Side-chain swaps in a minibinder against HPr

The target was the phosphocarrier protein HPr from Enterobacterales: MITSKIRFINPMGFHSRPCATFSKMAKKFNCNVRLVNKEKEADGKSMLALMKLGIVHDSTITLLCEGEQDKEASEILSQYLSTLVEEAG

The starting design was a helical minibinder of 69 residues: SEAEARALISAMIDAHRSGDESRLDRLIERLLRVLDSSKDPRVTSIFDDALDGEENQPLLALINRKMNQ

Predicted structure:
Amino acid sequence: MITSKIRFINPMGFHSRPCATFSKMAKKFNCNVRLVNKEKEADGKSMLALMKLGIVHDSTITLLCEGEQDKEASEILSQYLSTLVEEAG
Amino acid sequence: SEAEARALISAMIDAHRSGDESRLDRLIERLLRVLDSSKDPRVTSIFDDALDGEENQPLLALINRKMNQ
């Protein structure tokens, strides 16, 4: 199991579009992916579950990857979460 | 159940396409109750799979706004 602590910096938050993108990427890896915000946990392969986490700008979140491809998933998914930035315009 | 989840998805997509905002609002509230009460990943996966698509992004945005209320 690989555990990563991430500062989420997207000013637009973790809304429906990045949740869909994240879950699609997570589905490519042969491992369990979970994302934790405060007391809430979600299956990282479920965009609707991810949307329920309420992740906002400057949230500190935890990514957990467990399985055959946990190292690869952790690297790719944590980079996405930590570097995602959208501006309203 | 899985059958109930699929029926709910079909109804939501129909209500969204027809512009029936009242019906869509009630169906989204039902979706959220199902997601909150279910621990079965198969039920959640049915909703994810059916709504996973660019054509459903406007509907997903409505669902996301309801989650934040």

All structures and outcomes here were computed rather than measured, and real binding may differ.

On binder helix 3, Asp48 hydrogen-bonded to target Ser46 and the backbone of target Met47 and Leu48, while Phe47 rested against that leucine. From helix 2, Leu35 also met target Leu48, and Asp36 formed a salt bridge with target Lys52. Along helix 4, Glu54 and Gln57 engaged target Arg17, Leu60 touched target Met47, and Asn64 and Met67 lay against target Met51. Each variant was made from the best design so far, the incumbent.

1. When Asp48Asn/Asn64Leu was modeled, the complex was greatly destabilized, and the starting design stayed. The binder could not be placed reliably. Asparagine keeps aspartate's shape but lacks its charge, which may have weakened the hydrogen bonds around target Ser46, though Leu64 could share the blame.

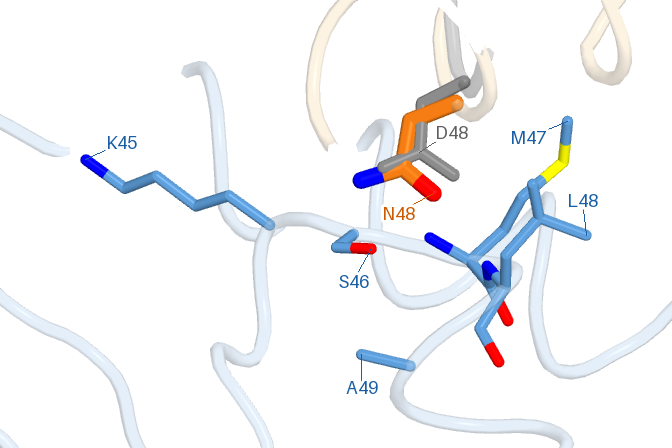
Asp48Asn laid onto the earlier pose, with the old side chain gray, the new one orange and target Lys45 to Ala49 blue. Here and below, any dashes link polar atoms that lie close in one sampled model; the text goes by what most predictions agree on, which may be fewer bonds.

2. Under Glu54Lys/Ala61Ser, predicted affinity went down, and both swaps were dropped. No dependable binding arrangement emerged. Binder Glu54 had formed a salt bridge with target Arg17, so a lysine there plausibly turned attraction into repulsion. Binder Ala61 had only grazed target Ser16.

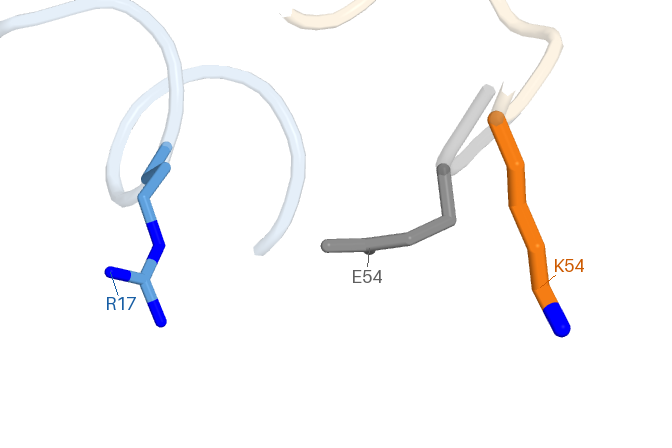
Glu54Lys beside target Arg17.

3. Asn64Tyr yielded a binder predicted to grip the target far more firmly, and it became the incumbent. Where asparagine had reached only target Met51, tyrosine also met Phe14 and His15, and binder Ile63 settled against Met51 too. This lone swap suggests that an aromatic ring covered surface the short amide had left open.

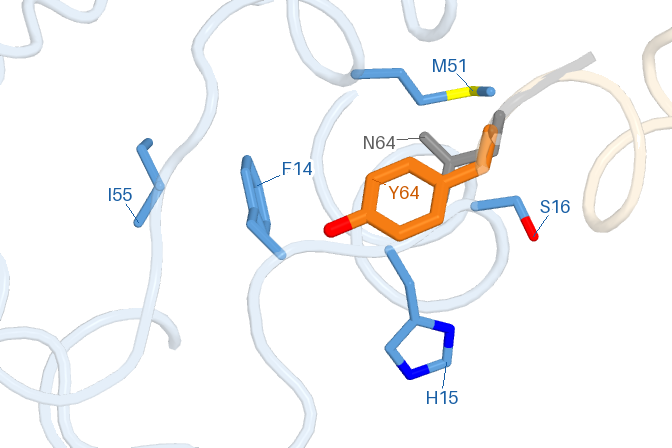
Asn64Tyr among target Phe14, His15 and Met51.

4. When Asp36Asn/Leu51Phe/Tyr64Trp was modeled, the complex was strongly destabilized, so the incumbent stood. Binder Phe51 met target Met47, and Trp64 hydrogen-bonded to the backbone of target Phe14. However, neutral Asn36 gave up the salt bridge to target Lys52, and binder Gln57 and Ile63 lost contacts while Thr44 and Leu60 gained some. Either the lost charge pair or the rearranged packing could have been costly.

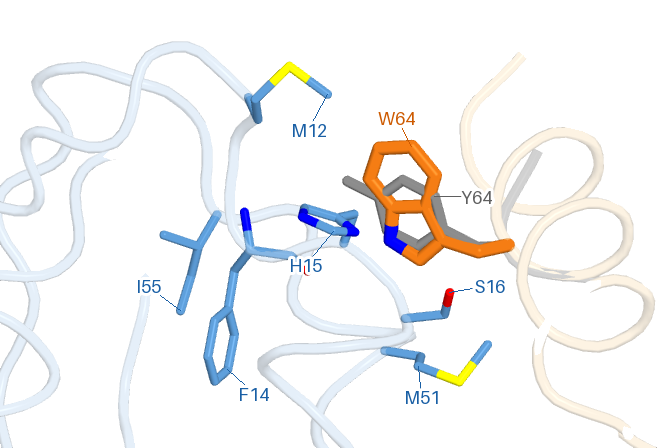
Tyr64Trp near target Phe14, His15, Ser16 and Met51.

5. Under Asp48His/Leu51Val, computed affinity fell sharply, and the variant was discarded. Its position on the target was uncertain. Binder Leu51 had only brushed target Met47 and Leu48, so losing the hydrogen bonds of binder Asp48 seemed the likelier cause.

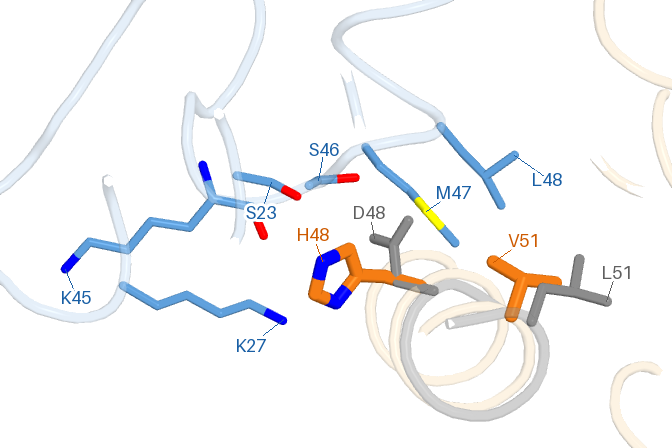
Asp48His/Leu51Val laid onto the earlier pose near target Ser46, Met47 and Leu48.

6. Lys39Arg/Gln57Met/Asn68His gave a binder expected to hold the target more firmly, and all three swaps were kept. Binder Asn68 had skimmed target Gly54, whereas His68 hydrogen-bonded to the backbone of target Met51 and leaned on Lys52. Binder Met57 lay against target Arg17 as glutamine had, and position 39 made no lasting contact. His68 was the most visible explanation, though it was not tested alone.

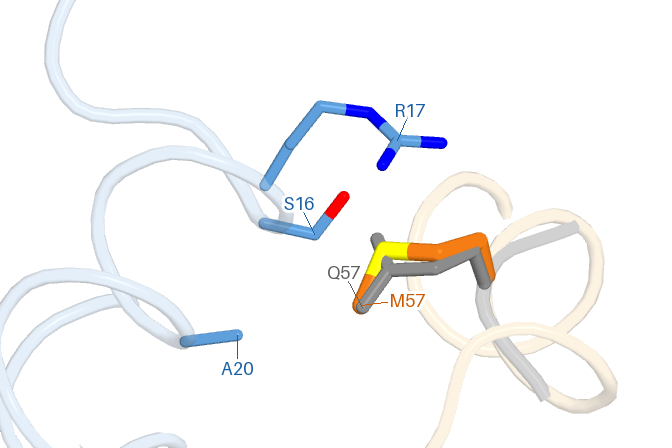
Gln57Met beside target Ser16, Arg17 and Ala20.

7. When Ser18Arg/Met57Gln/Tyr64Trp was modeled, the complex was destabilized, and the incumbent remained. Binder Trp64 again traded tyrosine's packing against target Phe14 for a backbone hydrogen bond, perhaps a poor exchange. Binder position 18 stayed off the interface and Gln57 still touched target Arg17, but losing methionine may also have mattered.

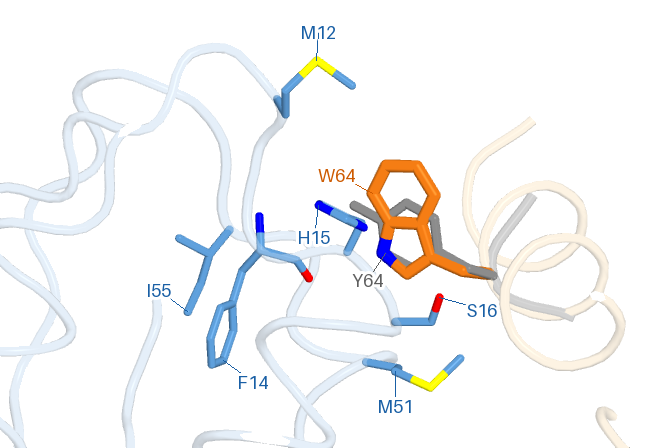
Tyr64Trp with target Phe14, His15 and Met51.

8. Under Ala3Arg/Glu4Ala, predicted affinity went up, making this the incumbent. Both positions lay on binder helix 1 and made no persistent contact with the target before or after, so the contacts did not explain the gain.

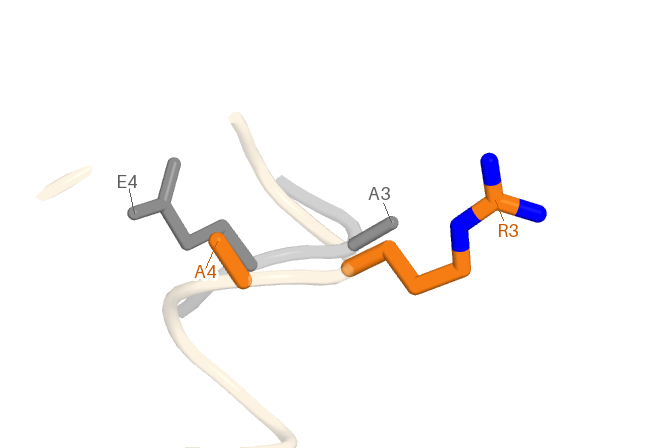
Ala3Arg/Glu4Ala, with no target residue close enough to draw.

9. Leu35Met/Asp48His yielded a binder predicted to grip far less firmly than the incumbent, and it was set aside. No trustworthy complex emerged. Binder Leu35 had by then only grazed target Leu48 and Lys52, which pointed again to position 48. A bulky, mostly neutral histidine is probably a poor substitute for a carboxylate facing backbone NH groups.

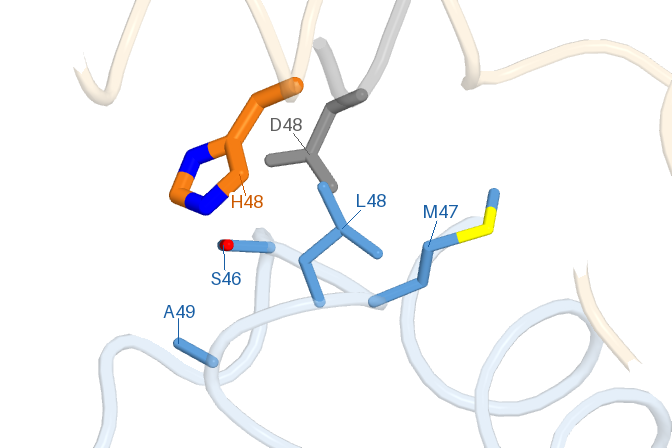
Asp48His beside target Ser46 to Ala49.

10. When Asp48Met/Leu51Val was modeled, the complex was severely destabilized, and neither swap was kept. The binder found no convincing placement. Methionine cannot reproduce aspartate's hydrogen bonds to target Ser46 and the adjoining backbone, a likely cause, although the valine's effect was not separated.

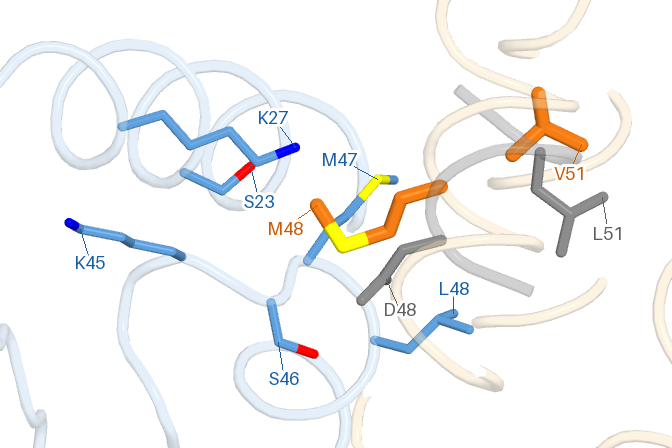
Asp48Met/Leu51Val near target Ser46, Met47 and Leu48.

11. Under Ile9Ala/Leu51Phe, computed affinity rose, and both swaps were carried forward. On binder helix 3, Phe51 rested against target Leu48, which the old leucine had hardly reached, while position 9 remained outside the interface. Better hydrophobic coverage was a reasonable inference. Phe51 had also appeared in variant 4, suggesting that its companions caused that loss.

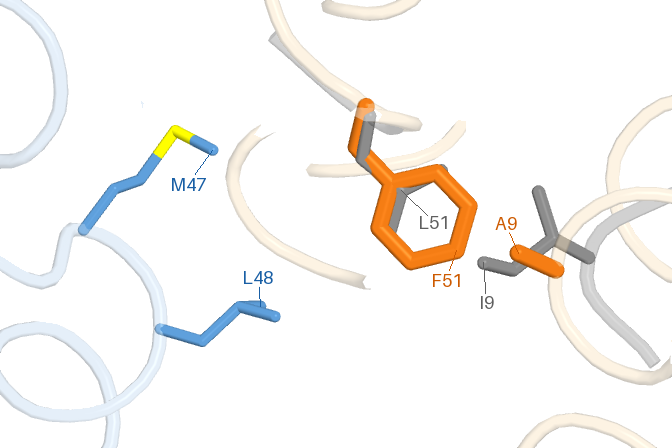
Ile9Ala/Leu51Phe with target Met47 and Leu48.

12. Asp48Leu/Met67Asp produced a binder expected to hold far less firmly, leaving the incumbent in place. Its docking was unresolved, but both swaps looked chemically mismatched. Leucine removed the hydrogen-bonding group facing target Ser46, and aspartate put a short, charged side chain where methionine had covered target Met51 and Lys52.

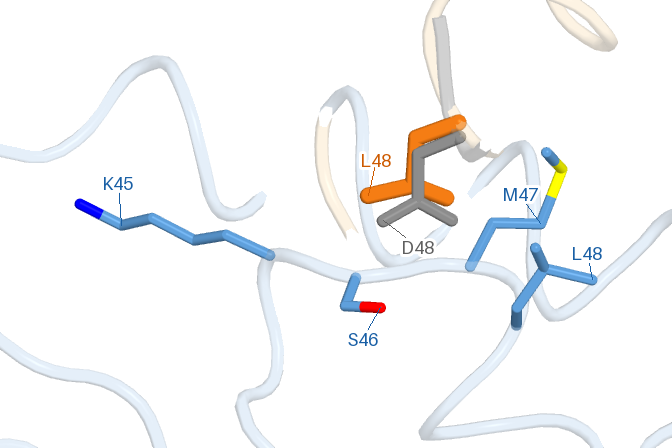
Asp48Leu laid onto the earlier pose beside target Lys45 to Leu48.

13. When Asp36Asn/Phe51Ile/Leu60Pro was modeled, the complex was greatly destabilized, and the variant was dropped. Binder Ile51 and Pro60 both touched target Met47, but the salt bridge from position 36 to target Lys52 disappeared. Binder Glu54 and Met57 left target Arg17, and positions 60 and 63 left target Met51. Proline lacks a backbone NH and may have distorted helix 4, which would fit these losses along its length.

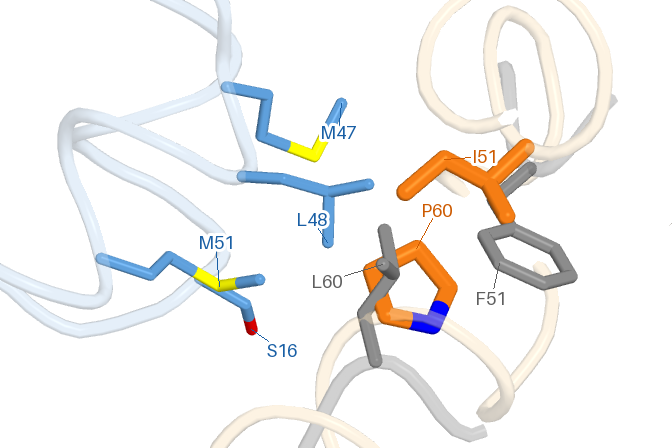
Phe51Ile/Leu60Pro near target Ser16, Met47, Leu48 and Met51.

14. Under Asn56Gly/Pro58Gly, predicted affinity declined, and the incumbent stood. Neither binder position had a stable target contact before or after, so the contacts offered no explanation. Flexible glycines may have loosened the start of helix 4.

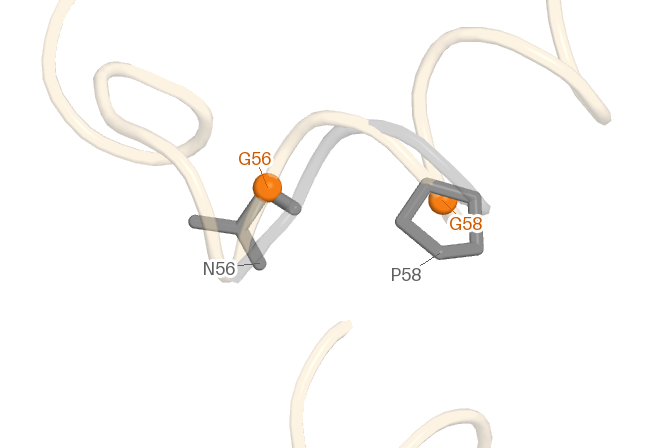
Asn56Gly/Pro58Gly, with no target residue near enough to show.

15. Asp48Met/Met57Glu/Met67Glu yielded a binder with a far weaker predicted grip, and it was discarded. It could not be positioned with confidence. Besides removing binder Asp48, the swaps put charges where methionines had lain against target Arg17, Met51 and Lys52. Any attraction between the glutamates and the target's basic residues was apparently insufficient.

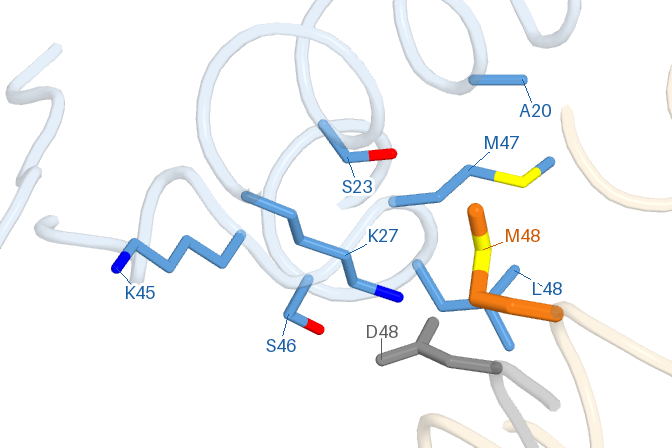
Asp48Met near target Lys45, Ser46, Met47 and Leu48.

16. When Asp52Trp/Tyr64Val/Met67Ile was modeled, the complex was strongly destabilized, and nothing was carried forward. No reliable arrangement was found even with binder Asp48 intact. Loop residue Asp52 of the incumbent had formed a salt bridge with target Lys24, which tryptophan cannot make. Valine was probably too short to span target Phe14, His15 and Met51, and beta-branched side chains at 64 and 67 may also have weakened the binder helix.

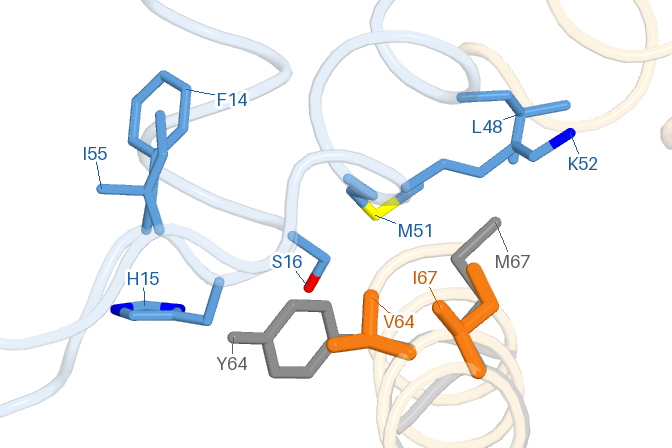
Tyr64Val/Met67Ile among target Phe14, His15, Met51 and Lys52.

17. Under Leu35Asp/Asp48Thr/Met57Ile, computed affinity dropped steeply, and the incumbent remained. Binder Asp35 and Asp49 gained salt bridges to target Lys52 and Lys27, respectively, and Ile57 still met target Arg17. Yet binder Thr48 merely touched target Met47, without aspartate's hydrogen bonds, and Phe51 came away from target Leu48. The new charge pairs seemingly could not repay those losses.

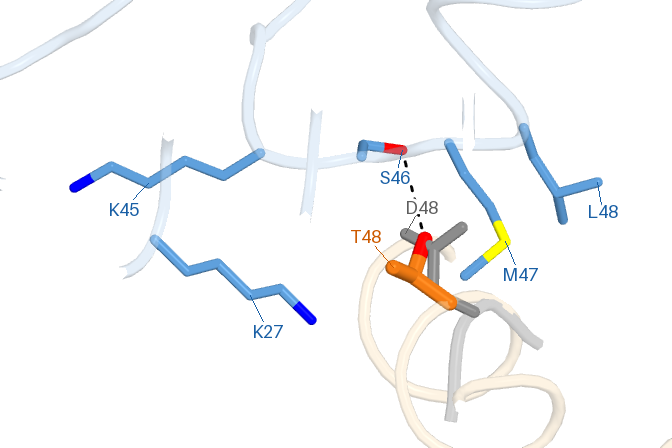
Asp48Thr with target Lys27, Ser46, Met47 and Leu48.

The best design overall was variant 11, which carried Ala3Arg/Glu4Ala/Ile9Ala/Lys39Arg/Leu51Phe/Gln57Met/Asn64Tyr/Asn68His and was predicted to bind far better than the start, with a confidently modeled interface.

Its sequence was: SERAARALASAMIDAHRSGDESRLDRLIERLLRVLDSSRDPRVTSIFDDAFDGEENMPLLALIYRKMHQ

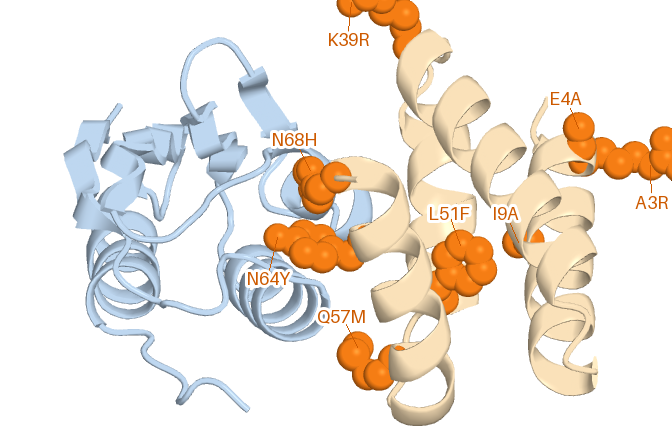
The final complex, with the target pale blue, the binder pale orange and side chains that differ from the start as orange spheres.

Against this target, the predictions favor an aspartate at binder position 48, hydrogen-bonded to target Ser46 and the backbone of Met47 and Leu48. Every variant replacing it fared far worse, although none changed it alone. The clearest gain came from tyrosine at binder position 64, spanning target Phe14, His15 and Met51.

They also favor hydrophobic side chains over target Met47, Leu48 and Met51, supplied by binder Phe47, Phe51, Leu60, Ile63 and Met67. Around these, the favored design pairs acidic Asp36, Asp52 and Glu54 with target Lys52, Lys24 and Arg17, respectively. Its Met57 lies along that arginine, and its His68 hydrogen-bonds to the backbone of target Met51.

Judging from combined swaps, the predictions argue against neutralizing or reversing those binder acids, placing an acid at 67, substituting tryptophan or valine at 64, and introducing proline or glycine into helix 4.